The starting design is a helical minibinder with this sequence: SEKDRREMISILEKQIQLVEKEGDLGDPNIQMMLIELKALLERVKKGEIEPNDAFREMMRIFTVYS

Its target is a resolvase from Acinetobacter bereziniae, or possibly one domain of it: MRAYAYFRTEEVSKEDFNYADYLKKYGYEIPKNRFIFEQVKVGTPLNFRQNLIILINYTLESGDLLIIDGIDSLGSDFKEIYSIVSVIFKKGIRLVCLEFSKKEIKGDIAKYIKFATL

Structure prediction before any mutation:
């Protein structure tokens, strides 16, 4: 099982904050080369978050774990987030959103987040 | 916006229906999830919570009661 972490940041250098220590606080230790960073402002639309798009569509495989710090890491508004969360669960990618819990969002709730065209 | 509010209402109504249809309704966690989702839906209808905040709260509810 592979685990990746995705962080949206506005900072010039991701080295200024110890993301490994941050994840370790929540009980996650992952290889540094599996930290994926997106240097964009909080309101940036999903189509400009190229690293996230590549991660979800091409890098992550079924059974892999994606760790994010907050749900707004996945988009600029609820419609974008709903669409990308739907793709994540459809592909069998496991999701942890640290703002809510250190626990994985379980597969049972994935069936309640059905893929719907907005 | 009013369009966003209607869309969030639609999402919540659909999710509540799916939980009611496919959930183990004897499970206290599923019962609490439904109570919280229905309360959230009413807050969105009344304009007491913004659509983006309601979506965040919906995802939190799914996480907590899973």
């Amino acid at each position: 099982m592979r685990a990746y972490a995705y962080f949206r940041t506005e900072e010039v250098s991701k080295e200024d904050f110890n993301y490994a220590d941050y994840l370790k606080k929540y009980g996650y230790e992952i290889p540094k080369n599996r930290f994926i960073f997106e240097q964009v402002k909080v309101g940036t639309p999903l189509n400009f978050r190229q690293n996230l798009i590549i991660l979800i569509n091409y890098t992550l495989e079924s059974g892999d774990l994606l760790i994010i710090d907050g749900i707004d890491s996945l988009g600029s508004d609820f419609k974008e987030i709903y669409s990308i969360v739907s793709v994540i669960f459809k592909k069998g990618i496991r999701l942890v959103c640290l703002e809510f819990s250190k626990k994985e969002i379980k597969g049972d709730i994935a069936k309640y987040i059905k893929f719907a065209t907005l | 916006s009013e369009k966003d509010r209607r869309e969030m209402i639609s999402i919540l109504e659909k999710q509540i229906q799916l939980v009611e249809k496919e959930g183990d309704l004897g499970d206290p966690n599923i019962q609490m999830m439904l109570i919280e989702l229905k309360a959230l839906l009413e807050r969105v209808k009344k304009g007491e919570i913004e659509p983006n905040d309601a979506f965040r709260e919906m995802m939190r509810i799914f996480t907590v009661y899973s």

All structures and effects on binding described here are computed predictions, not laboratory measurements.

The binder lies against the target with its first and third helices. Its Ile11 and Phe55 meet target Phe78 and Tyr82, while its Met59, Phe62 and Thr63 cover a nonpolar surface formed by target Phe100, Ile105, Ile109 and Ile113. Binder positions end at 66, so all higher numbers belong to the target. Each round makes replacements in the running best, initially the starting design.

Problem: Phe55→Tyr + Ser66→Thr would impair predicted recognition of the target. True?

Solution: True, and the pair is dropped. Tyr55, in the third helix, keeps the same neighbours, target Phe78, Ile81 and Tyr82, but brings a hydroxyl that may be costly to bury. At the binder's tail, Thr66 loses touch with target Lys106.

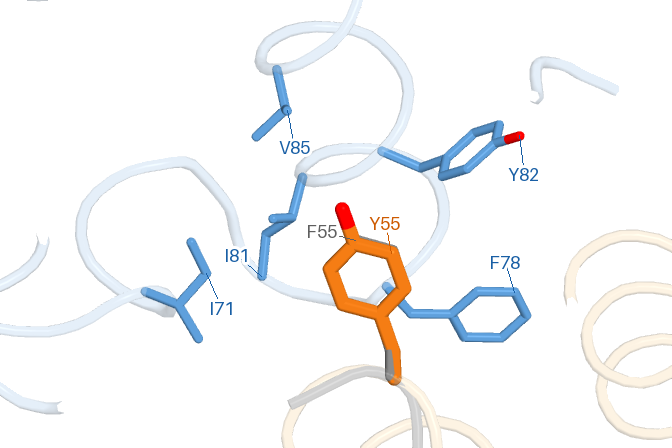
Phe55→Tyr, with the old side chain gray, the new one orange, and target residues including Phe78, Ile81 and Tyr82 blue. Here and below, any dashes link polar atoms that lie close in one sampled model; a bond that most other predictions lack is treated as absent in the text.

Problem: Does the Lys14→Asn variant lose predicted affinity for the target?

Solution: No, it is about preserved, and the running best stands. Neither side chain at this first-helix position touches the target consistently, which probably explains the tolerance.

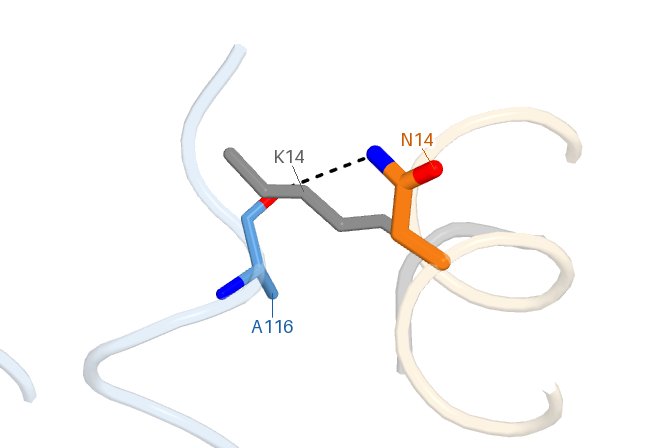
Lys14→Asn, shown with target Ala116.

Problem: Does Thr63→Phe leave modelled binding intact?

Solution: Yes, and it improves it greatly, making this the running best. Threonine, near the end of the third helix, touches target Phe100 and Ile105. Phenylalanine keeps both and reaches the target strand of Leu95, Val96 and Cys97, apparently filling a nonpolar hollow that threonine leaves open.

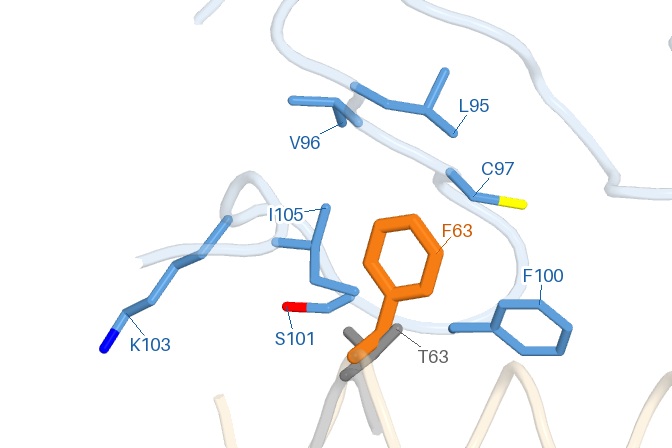
Thr63→Phe among target Leu95, Val96, Cys97, Phe100 and Ile105.

Problem: Gln15→Tyr + Ser66→Tyr would be expected to impair recognition. True?

Solution: True, severely, so neither is kept. In the first helix, Tyr15 gains nonpolar contacts but gives up glutamine's hydrogen bonds to target Tyr82 and the Tyr112 backbone. Tyr66 loses serine's bond to the target Lys106 backbone. Either ring may be too bulky, but their effects cannot be separated.

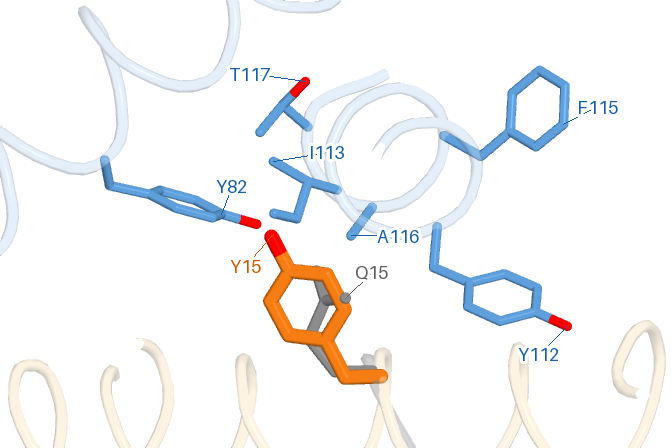
Gln15→Tyr beside target Tyr82, Tyr112, Ile113 and Ala116.

Problem: Does the Phe62→Glu variant lose computed affinity?

Solution: Yes, and Phe62 stays. Both side chains reach from the third helix to target Ile109 and Ile113, but those hydrocarbon neighbours probably offer nothing to compensate for burying glutamate's charge.

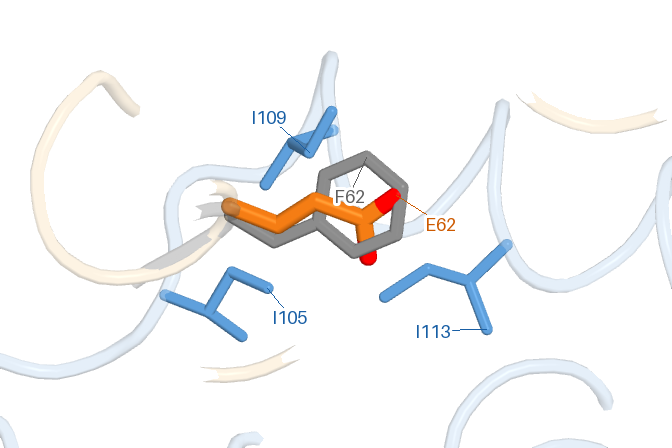
Phe62→Glu facing target Ile105, Ile109 and Ile113.

Problem: Does Gln15→Thr + Arg56→Glu leave predicted binding intact?

Solution: No, it impairs it, and the pair is set aside. Arg56, in the third helix, forms salt bridges with target Asp72 and Glu99, whereas glutamate puts a likely repulsive charge beside them. The shorter Thr15 also loses glutamine's hydrogen bonds, so both replacements may contribute.

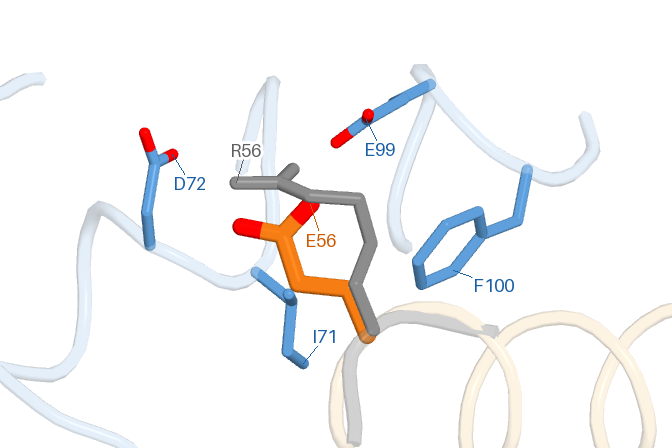
Arg56→Glu near target Ile71, Asp72, Glu99 and Phe100.

Problem: Val19→Ile + Asn52→Asp would impair modelled recognition. True?

Solution: Not true; it improves, and both join the running best. Ile19, in the first helix, rests on target Tyr112 as valine does. Asp52, early in the third helix, keeps the contact with target Asp77 and the hydrogen bond to the Phe78 backbone, and now also leans on Phe78. These small differences do not reveal which replacement helps.

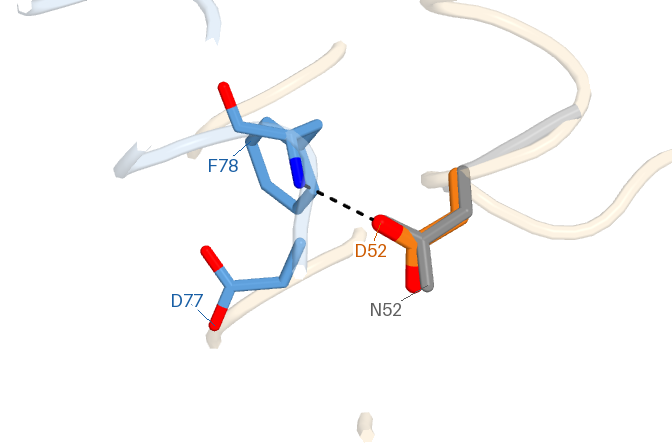
Asn52→Asp beside target Asp77 and Phe78.

Problem: Is the Gly23→Tyr + Phe55→Tyr variant predicted to lose affinity?

Solution: Yes, a great deal, and it is discarded. Loop residue 23 exchanges a backbone hydrogen bond with target Tyr112 for bonds to the Asp108 and Ile109 backbones, while binder Leu18 loses target Phe115 and Ala116. Removing glycine may strain the loop, and the Tyr55 hydroxyl may again be unwelcome.

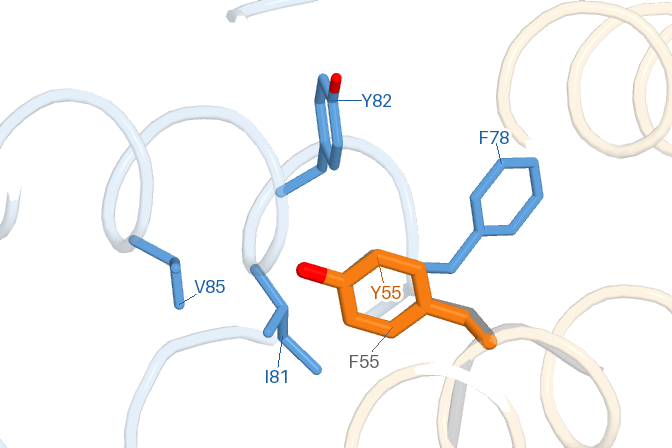
Phe55→Tyr with target Phe78, Ile81, Tyr82 and Val85.

Problem: Does Phe62→Leu leave computed binding intact?

Solution: No, it weakens it, so phenylalanine remains. Leucine still touches target Ile109 and Ile113, but probably covers them less fully than the broad ring. Being nonpolar seems insufficient here.

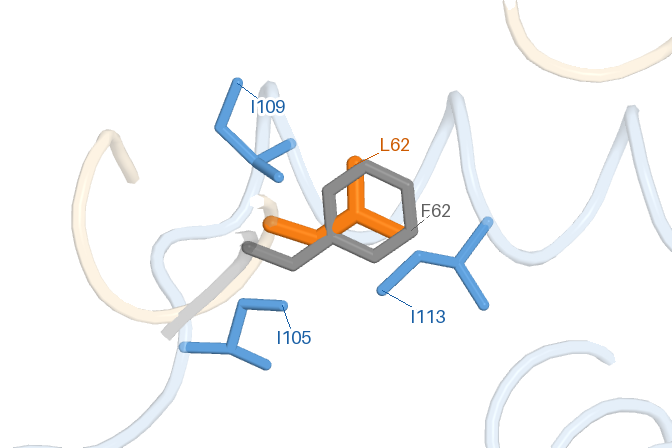
Phe62→Leu opposite target Ile105, Ile109 and Ile113.

Problem: Gln15→Lys would impair predicted recognition. True?

Solution: True, and lysine is not adopted. It keeps the hydrogen bond to target Tyr82 and adds others to the Tyr112 and Ile113 backbones, so its contacts do not explain the loss. Partial burial of its charge is one possible cost.

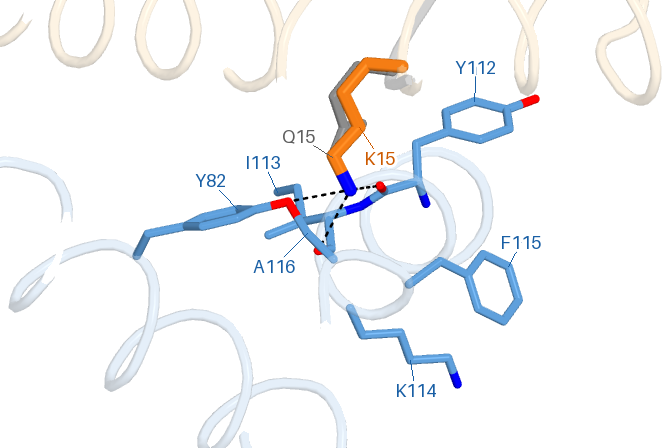
Gln15→Lys among target Tyr82, Tyr112 and Ile113.

Problem: Does the Asp52→Tyr variant lose modelled affinity?

Solution: Yes, heavily, and Asp52 stays. Tyrosine lies against target Phe78 and Ile81 but loses the Asp77 contact and the hydrogen bond to the Phe78 backbone. Asparagine and aspartate both make that bond, suggesting that this spot at the start of a target helix suits a small hydrogen-bond acceptor.

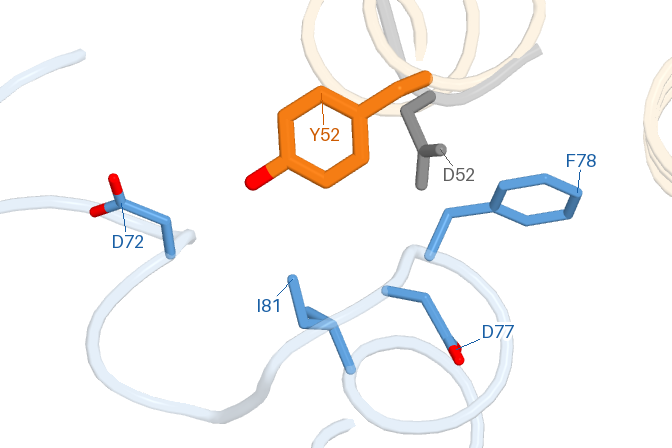
Asp52→Tyr near target Asp77, Phe78 and Ile81.

Problem: Is Glu7→Ile expected to leave binding intact?

Solution: Yes, essentially untouched, and the running best is unchanged. This first-helix position keeps its contact with target Phe78 and loses the one with Lys79, which therefore seems to contribute little.

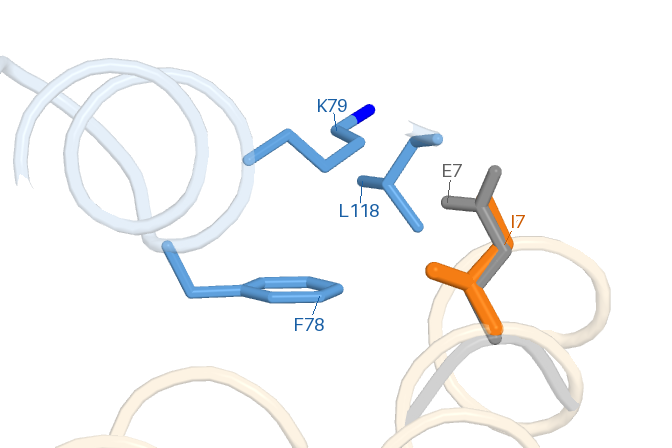
Glu7→Ile with target Phe78, Lys79 and Leu118.

Problem: Gln15→Leu + Glu22→Asn would impair computed recognition. True?

Solution: Not true; it improves, and this variant becomes the running best. Leu15 trades the hydrogen bond to target Tyr82 for nonpolar contact with Tyr112, Ile113 and Ala116. At the end of the first helix, Asn22 settles against target Tyr112, which glutamate only grazes. Better coverage of this patch is a plausible cause, though neither replacement is tested alone.

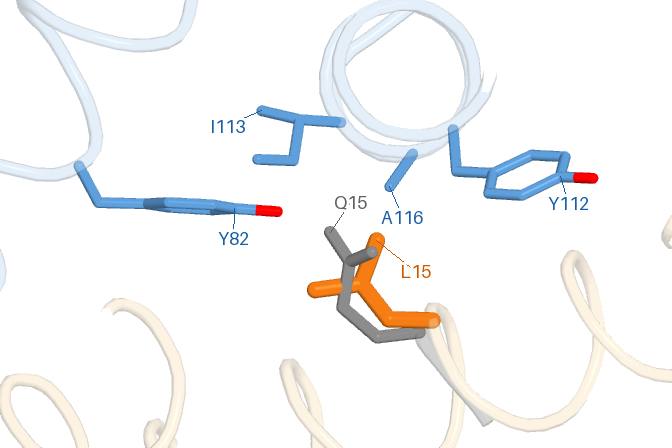
Gln15→Leu beside target Tyr82, Tyr112, Ile113 and Ala116.

Problem: Made in this running best, does the Phe62→Leu variant lose predicted affinity?

Solution: Yes, and Phe62 is again retained. Leucine still meets target Ile109 and Ile113, but binder Leu15 loses target Ala116 and binder Met59 loses target Ile113. The repeated result supports a preference for the ring.

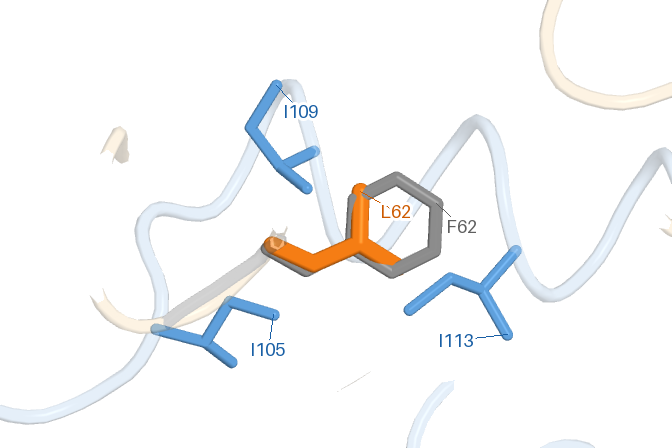
Phe62→Leu with target Ile105, Ile109 and Ile113.

Problem: Does Leu18→Gln leave modelled binding intact?

Solution: Yes, about level, so Leu18 stays. Glutamine reaches target Phe115 and Ala116 from the first helix, as leucine does, but not Tyr112. The position may be exposed enough to accept a polar tip.

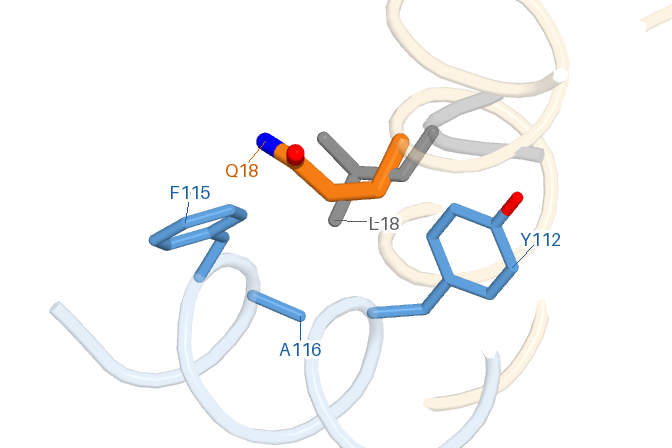
Leu18→Gln near target Tyr112, Phe115 and Ala116.

Problem: Glu7→Ala + Met59→Pro would impair predicted recognition. True?

Solution: True, drastically, and both are dropped. The binder can no longer be placed reliably, so its new contacts are unknown. Met59 ordinarily touches target Ile71, Phe100 and Ile113. Proline, lacking a backbone amide hydrogen, probably disrupts the third helix, although a contribution from Ala7 cannot be excluded.

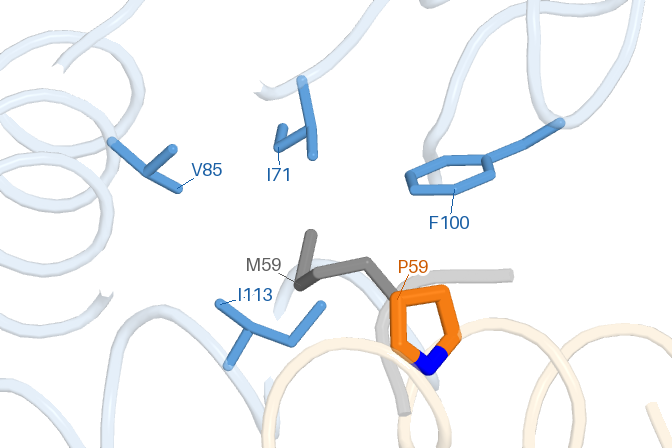
Met59→Pro, shown with target Ile71, Val85, Phe100 and Ile113.

Problem: Does the Met59→Phe variant lose computed affinity?

Solution: Yes, and methionine remains. The ring keeps all of methionine's partners and adds target Val85 and Ile105, so the contacts alone do not account for the decline. A flexible chain may fit this space better than a rigid ring.

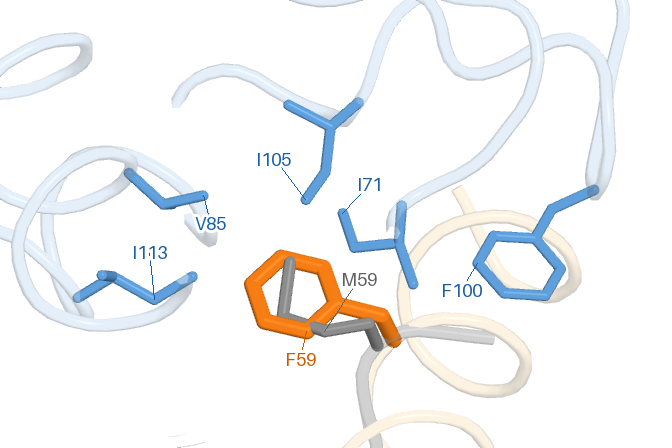
Met59→Phe among target Ile71, Val85, Phe100, Ile105 and Ile113.

Problem: Does Glu7→Leu + Leu15→Asn leave predicted binding intact?

Solution: No, it impairs it, and neither is carried forward. Leu7 keeps target Phe78 and Lys79 as neighbours. Asn15 hydrogen-bonds to target Tyr82 but surrenders leucine's contacts with Tyr112, Ile113 and Ala116, which is the likelier, though unproven, cause.

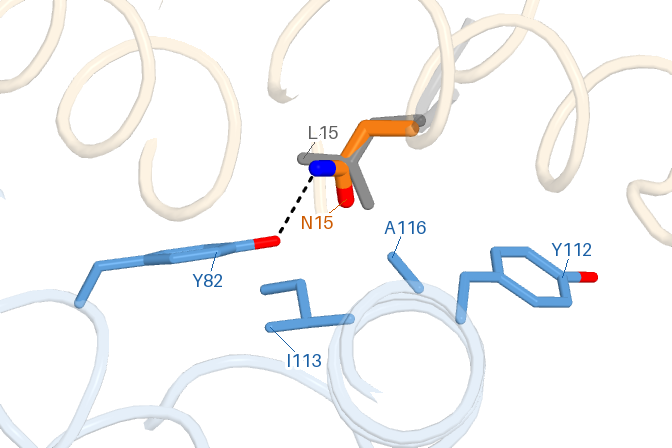
Leu15→Asn beside target Tyr82, Tyr112, Ile113 and Ala116.

The overall best design carries Gln15→Leu + Val19→Ile + Glu22→Asn + Asn52→Asp + Thr63→Phe. Its interface is modelled with confidence, and it is predicted to bind far better than the starting design. Its sequence is: SEKDRREMISILEKLIQLIEKNGDLGDPNIQMMLIELKALLERVKKGEIEPDDAFREMMRIFFVYS

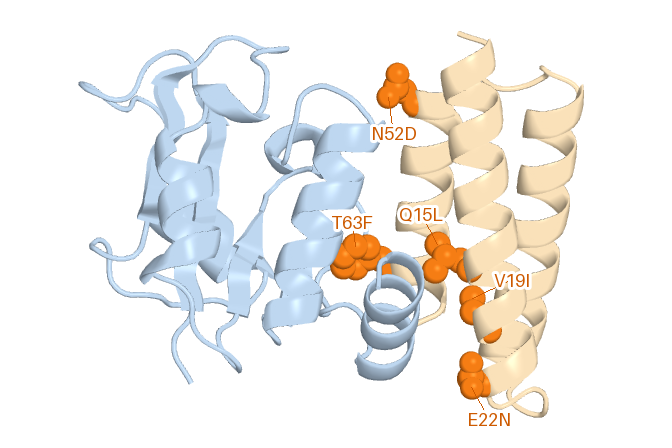
The whole final complex, with the target pale blue, the binder pale orange and side chains that differ from the start as orange spheres.

Against this target, the predictions favor a closely fitted nonpolar face on the binder's third helix. Phe63, reaching the target strand at Leu95 to Cys97, gives the clearest gain. Position 62 prefers phenylalanine over leucine or glutamate, position 59 prefers flexible methionine, and Phe55 joins Ile11 against target Phe78 and Tyr82.

They also favor two polar anchors: a small acceptor at binder position 52 for the target Phe78 backbone, and probably a positive charge at 56 for target Asp72 and Glu99. On the first helix, Leu15 together with Asn22 suits the patch around target Tyr112, while positions 7, 14 and 18 tolerate the single replacements tried.

The predictions argue against lysine at 15, glutamate at 62 and aromatic rings at 52 or 59. Paired replacements also cast doubt on proline within the third helix and tyrosine at 15, 23, 55 or 66. A side chain that touches more of the target is not necessarily favored, since its size, shape and polarity must also suit the site.